# Reading a minibinder interface, mutation by mutation

A lone tryptophan stands out among the histidines and charged side chains of this site on a bacterial DinB-like domain-containing protein, the target of a 63-residue minibinder. Every structure and binding verdict here comes from computation, not experiment.

Target sequence: MDGEERQKLMALYRDGYAAVAEALLEITPEELDARPGPGRWSAREIVHHLADSEMTAAVRLRLLLAEDGPAIKGYDQDAFARKLHYDRPHESSLELFRSVRQSTGELLERMAPEDWLREGTHTEVGRYGVETWLKIYAEHAHKHARQIRAARGARKD

Starting binder: NLPIFDDDHDGESTSPEERKAMKELHKIIRPMLEEAEAAGADPGYIKLLEKMLIRLDINYDLI

The binder meets the target with an N-terminal loop, two helices and a short tail. Each candidate is made from, and compared with, the incumbent, the best design so far.

## Candidate 1

Problem. Binder loop residue Ser15 grazes the target's Gly39 and Arg40. Does S15E damage the interface?

Solution. Yes, predicted binding suffers, and the incumbent stays. Glu15 only brushes target Pro38 and Gly39. Binder Ser13 loses its hydrogen bonds to target Arg40 and Trp41, and binder Glu18 its salt bridge to Arg40, suggesting a displaced loop.

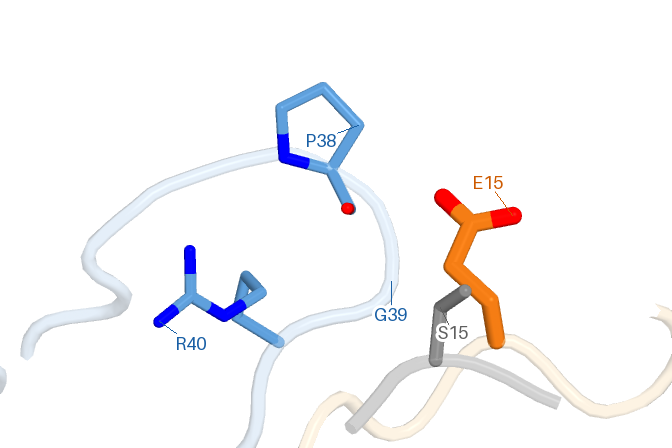
S15E beside target Pro38, Gly39 and Arg40, with the old side chain gray, the new one orange and target residues blue. Here and below, any dashes link polar atoms that lie close in one sampled model; the description keeps to bonds found in a majority of the models.

## Candidate 2

Problem. Binder Lys27, in helix 1, has no lasting target contact. Tail residue Ile63 rests against target His122, Val125, Tyr128 and Ile136, its backbone bonded to Arg60. Is K27R+I63F less sticky?

Solution. No, it is predicted to be stickier and becomes the incumbent. Phe63 keeps the backbone bond and lies against target His122, Glu124 and Val125. Binder Asp61 and Leu62 gain hydrogen bonds to target His49 and Gln77, respectively. Arg27 remains unengaged, so the aromatic ring may be seating the tail better, though neither mutation is tested alone.

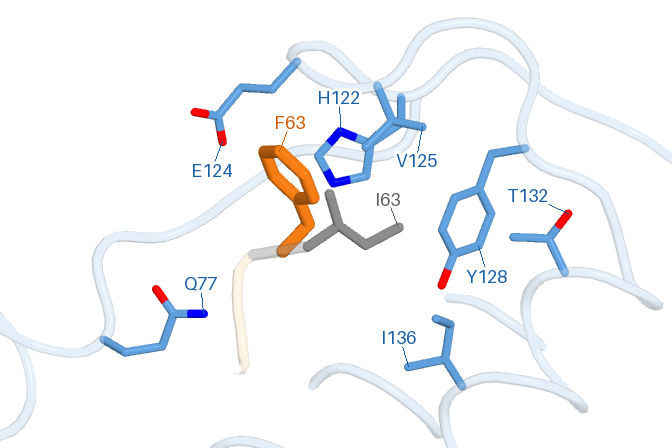
I63F among target His122, Glu124, Val125, Tyr128 and Ile136.

## Candidate 3

Problem. Binder Pro16, early in helix 1, nestles against target Gly39 and Asp78. Does binding go down after P16S?

Solution. Yes, computed binding goes down, so proline stays. Ser16 merely skims target Asp78. The proline ring probably supplies both contact surface and a rigid start to the helix.

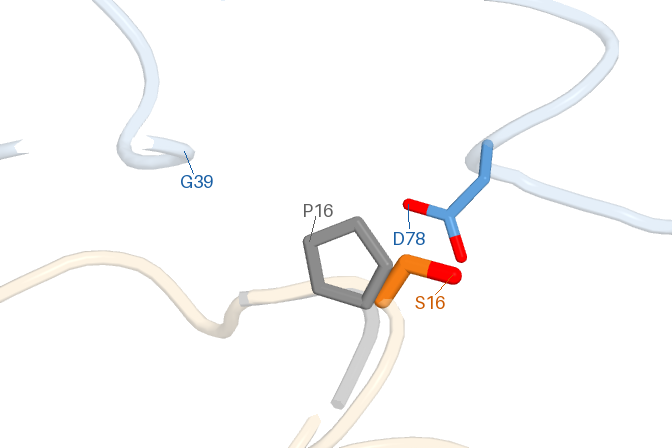
P16S with target Gly39 and Asp78.

## Candidate 4

Problem. Binder tail residue Asp61 hydrogen-bonds to target His49, His140 and His144, pairs with Lys143, and holds Gln77 through its backbone. Does D61S tighten or loosen binding?

Solution. It loosens predicted binding greatly and is dropped. Ser61 hydrogen-bonds to target Gln77, Lys143 and His144, but loses His49, His140 and the salt bridge. A short, neutral hydroxyl seems a poor substitute for a carboxylate among histidines and a lysine.

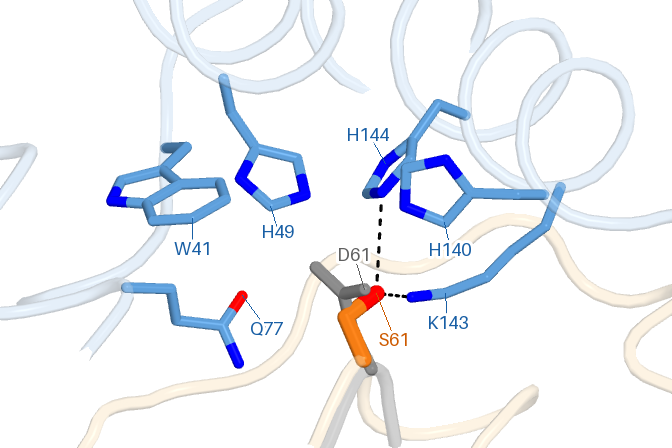
D61S with target His49, Gln77, His140, Lys143 and His144.

## Candidate 5

Problem. In binder helix 1, Glu18 forms a salt bridge with target Arg40, and Glu37 with target Arg127. Does E18S+E37Q harm the interface?

Solution. Yes, modelled binding suffers badly, and both glutamates stay. Neither new side chain finds a steady partner, and binder Ser13 loses its hydrogen bonds to the target. Removing negative charge opposite the arginines is the likely cause, though each mutation's share is unknown.

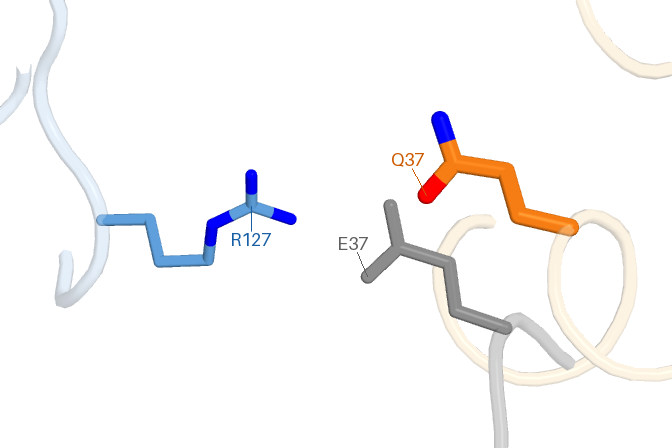
E37Q and target Arg127.

## Candidate 6

Problem. Binder loop residue Ser13 leans on target Trp41 and hydrogen-bonds to its backbone, while its own backbone bonds to Arg40. Does S13V make the binder less sticky?

Solution. Yes, it is predicted to be less sticky, so serine remains. Val13 touches target Pro36, Arg40, Trp41 and Gln147 and keeps the Arg40 bond, but has no hydroxyl for the Trp41 backbone. Broader packing apparently cannot repay that loss.

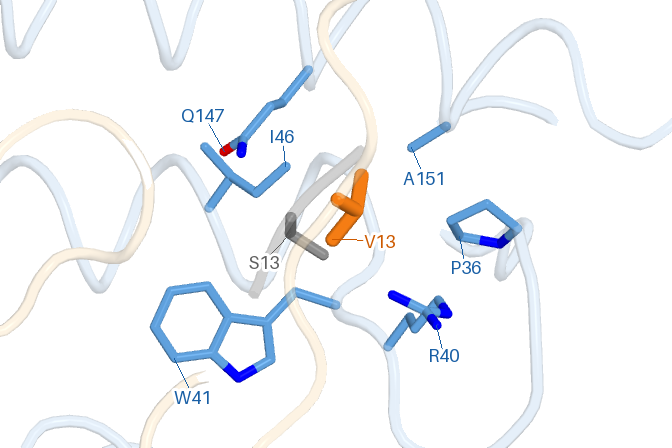
S13V among target Pro36, Arg40, Trp41 and Gln147.

## Candidate 7

Problem. Glu50, in binder helix 2, forms a salt bridge with target Arg127. After E50I, does binding fall?

Solution. Yes, predicted binding falls, and the incumbent stands. Ile50 has no stable target contact, although binder Ile54 now reaches target Lys135. Losing the charge pair probably accounts for the decline.

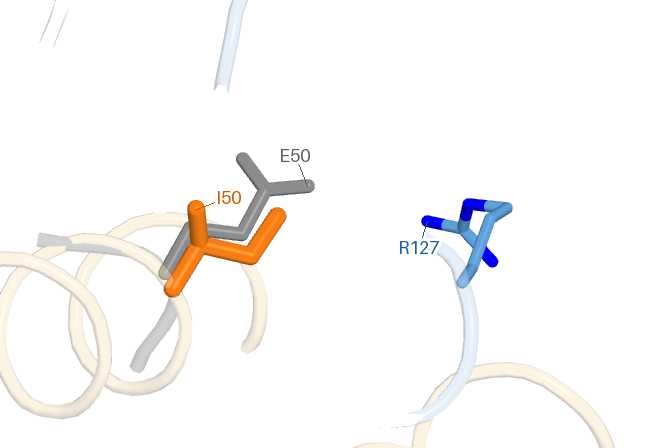
E50I and target Arg127.

## Candidate 8

Problem. Arg30, in binder helix 1, lies against target Val125. With R30W, is binding tightened or loosened?

Solution. Seemingly neither: the prediction is about level, and arginine is retained. Trp30 spreads across target Val125, Gly126 and Arg127, while binder Glu12 loses its backbone bond to target Gln147. The gain and loss may cancel.

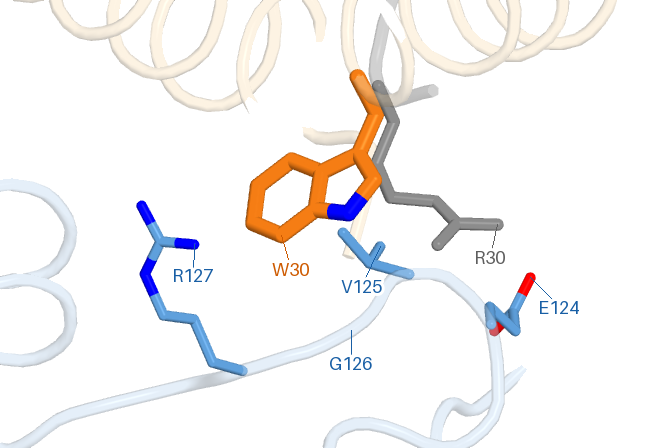
R30W beside target Glu124, Val125, Gly126 and Arg127.

## Candidate 9

Problem. Binder Ser13 hydrogen-bonds its loop to target Arg40 and the Trp41 backbone. Does S13D damage the interface?

Solution. Yes, binding is expected to suffer, and the mutation is discarded. Asp13 trades those bonds and its Trp41 packing for a salt bridge to target Arg40, which binder Glu12 gives up. As with valine, the result suggests that serine's small hydroxyl is what fits here.

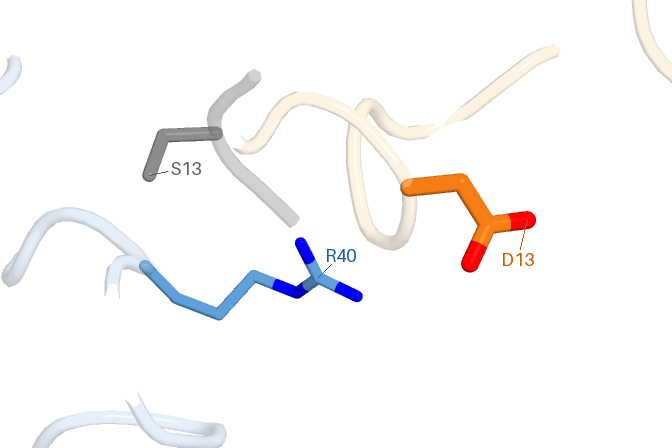
S13D near target Arg40, with the old binder superimposed on the new pose.

## Candidate 10

Problem. Asp57, in binder helix 2, touches target Ile136, and the backbone of tail residue Leu62 bonds to target Gln77. Is D57L+L62V less sticky?

Solution. Yes, it is computed to be less sticky, leaving the incumbent in place. Leu57 contacts target Val125 and Ile136, but Val62 loses the Gln77 bond. Valine's branching near the backbone might disturb the tail, though either mutation could be responsible.

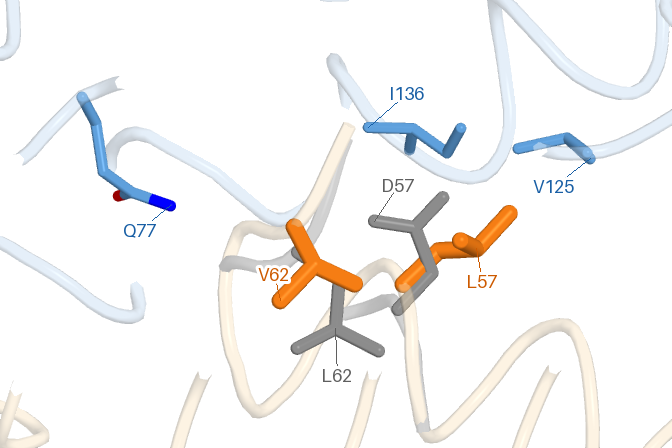
D57L+L62V with target Gln77, Val125 and Ile136.

## Candidate 11

Problem. Ile54, in binder helix 2, presses on target Ile136, while binder Leu62 makes its backbone bond to target Gln77. Does binding drop after I54K+L62Q?

Solution. Yes, predicted binding drops sharply, and neither mutation is kept. The complex cannot be modelled reliably, so no contacts explain the result. Replacing hydrophobic side chains with polar ones, including a charge beside target Ile136, is a plausible cause.

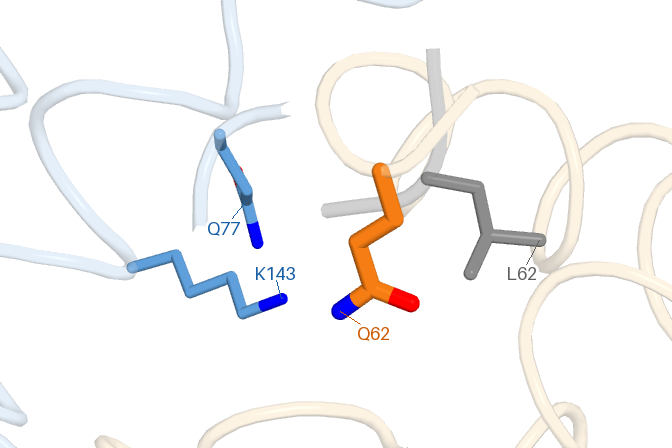
L62Q with target Gln77 and Lys143.

## Candidate 12

Problem. Binder loop residue Gly11 grazes target Gln147 and Ala150. Binder Phe63 rests on target His122, Glu124 and Val125 and bonds to Arg60. Does G11N+F63E tighten or loosen binding?

Solution. Binding is much looser in the prediction, so the incumbent stays. The binder's placement is too uncertain to read contacts. Glu63 might forfeit aromatic packing and repel target Glu124, but binder Asn11 could also contribute.

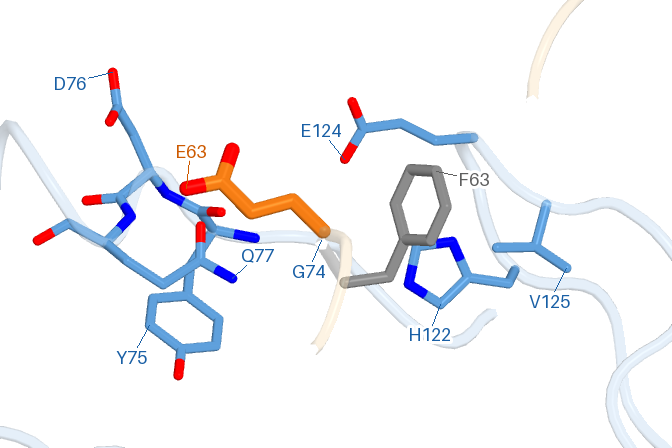
F63E near target His122, Glu124 and Val125, with the variant superimposed on the earlier design's pose.

## Candidate 13

Problem. Binder Gly11 has no side chain and only just reaches target Gln147 and Ala150. Does G11Y hurt the interface?

Solution. Yes, modelled binding suffers, and glycine remains. Tyr11 gains packing against target Arg146, so contacts do not explain the decline. Perhaps the loop needs glycine's backbone freedom.

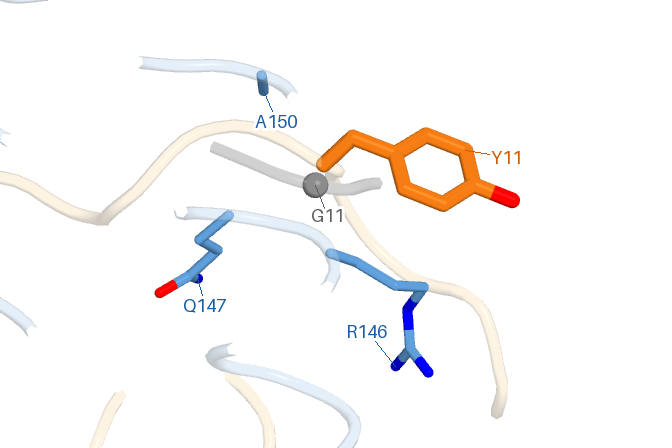
G11Y beside target Arg146, Gln147 and Ala150.

## Candidate 14

Problem. Binder Glu37 pairs with target Arg127, and binder Asp61 engages target His49, Gln77, His140, Lys143 and His144. Does E37D+D61H reduce stickiness?

Solution. Yes, the candidate is predicted to be far less sticky and is set aside. No dependable arrangement of the complex emerges. Aspartate may fall short of the arginine, and histidine removes the tail's carboxylate at position 61, but these effects cannot be separated.

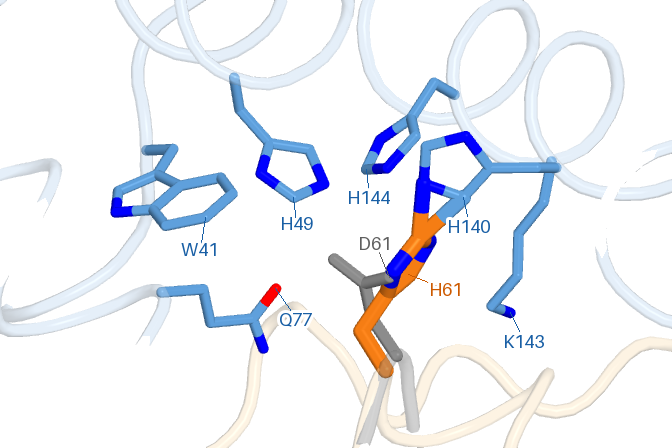
D61H among target His49, His140, Lys143 and His144.

## Candidate 15

Problem. Binder Gly11 skims target Gln147 and Ala150, and binder Leu62 holds target Gln77 through its backbone. Does binding go down with G11T+L62S?

Solution. Yes, computed binding goes down steeply, and the incumbent holds. Thr11 makes only glancing contact, while the Ser62 backbone switches to target Arg60. Binder Asp61 loses its bonds to target Gln77 and His144, and binder Arg55 its bridge to target Glu139. The tail appears to shift, though neither mutation is isolated.

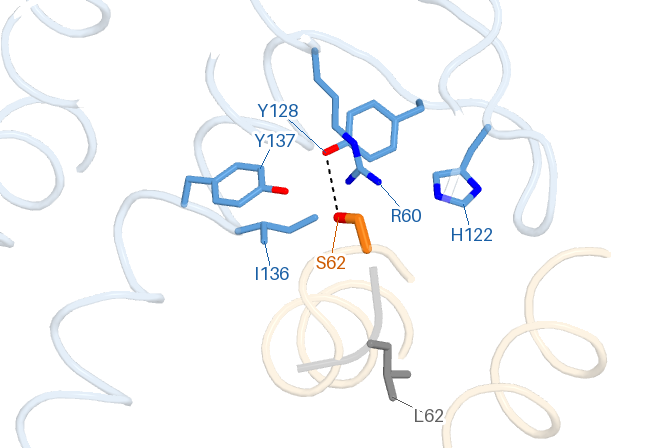
L62S near target Arg60, His122, Tyr128 and Ile136, with the old binder overlaid on the new pose.

## Candidate 16

Problem. Binder loop residue Glu12 pairs with target Arg40 and makes a backbone bond to Gln147. Arg19, in binder helix 1, touches target Gln77 and pairs with Asp78. Is binding tighter or looser with E12N+R19K?

Solution. Far looser, according to the prediction, so both are dropped. Asn12 simply rests on target Arg40, and Lys19 scarcely reaches Gln77 and Asp78. Binder Pro16 also loses its packing. Lysine may lack the reach of arginine, although the pairing leaves the cause open.

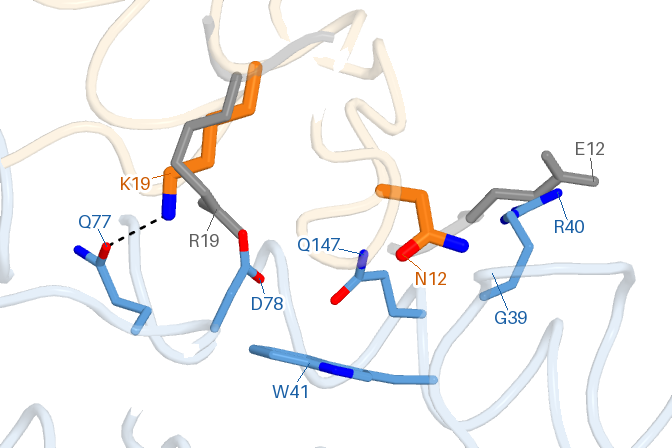
E12N+R19K near target Arg40, Gln77, Asp78 and Gln147, with the old binder overlaid on the new pose.

## Candidate 17

Problem. Glu37, in binder helix 1, makes a salt bridge with target Arg127. Does E37K damage the interface?

Solution. Yes, predicted binding suffers severely, and glutamate stays. Lys37 puts positive charge near target Arg127, and the binder's tail loses hydrogen bonds to target His49 and Gln77. Turning attraction into repulsion probably unsettles the wider interface.

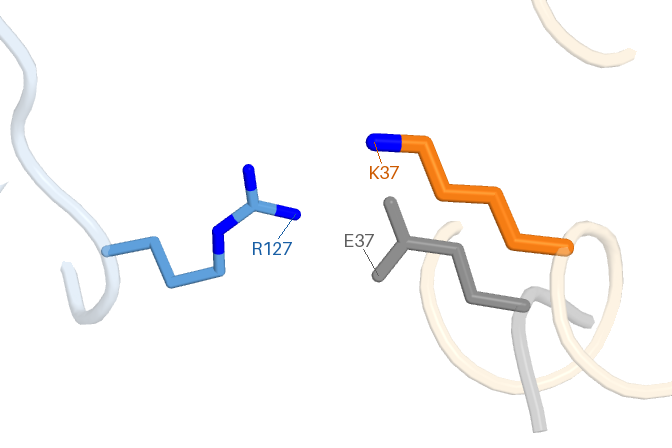
E37K and target Arg127.

## Candidate 18

Problem. Binder Glu12 offers its charge to target Arg40 and a backbone hydrogen bond to target Gln147. Does E12P make the binder less sticky?

Solution. No, it is predicted to be stickier and becomes the incumbent. Pro12 fits against target Pro36 and Arg40 and keeps the Gln147 bond. The salt bridge goes, as does the backbone bond from binder Ile58 to target Lys143. Ring packing and a stiffer loop plausibly outweigh those losses.

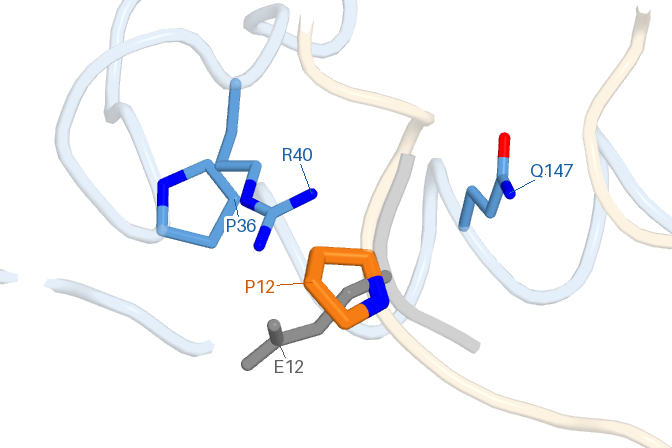
E12P with target Pro36, Arg40 and Gln147.

## What this target wants from a binder

The best design overall carries E12P+K27R+I63F. Its predicted binding is far better than the starting binder's, and its interface is modelled with confidence.

Final binder: NLPIFDDDHDGPSTSPEERKAMKELHRIIRPMLEEAEAAGADPGYIKLLEKMLIRLDINYDLF

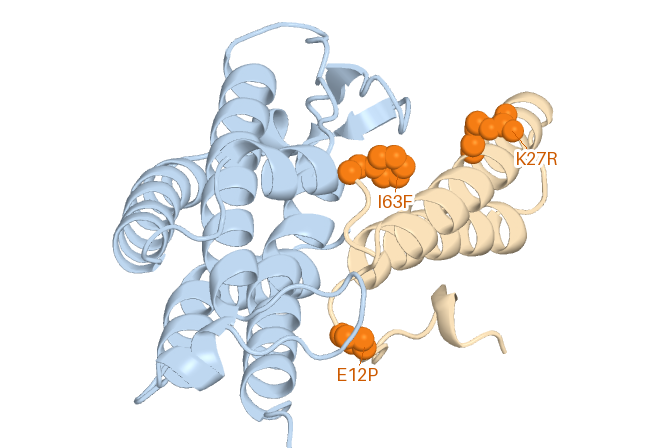
The final complex, with the target pale blue, the binder pale orange and the side chains changed by E12P+K27R+I63F as orange spheres.

In the binder's tail, the predictions favor the Asp61 carboxylate facing target His49, His140 and His144, followed by hydrophobic Leu62 and aromatic Phe63, the latter against target His122, Glu124 and Val125. The evidence for positions 62 and 63 comes only from paired mutations.

Toward the binder's N-terminus, they favor compact residues: glycine at 11, proline at 12 against target Pro36 and Arg40, a serine hydroxyl at 13 for the target's Trp41 backbone, and proline at 16.

Along the helices, they favor complementary charge, with binder Glu37 and Glu50 near target Arg127. Less directly, they support keeping binder Glu18, Arg19 and Arg55 opposite target Arg40, Asp78 and Glu139, respectively, and nonpolar binder Ile54 against target Ile136.

The predictions discourage lysine at binder position 37, removing the Asp61 carboxylate, and making the tail's hydrophobic residues polar. Bulk alone is no remedy: binder Tyr11, Val13 and Trp30 each add packing without improving computed binding.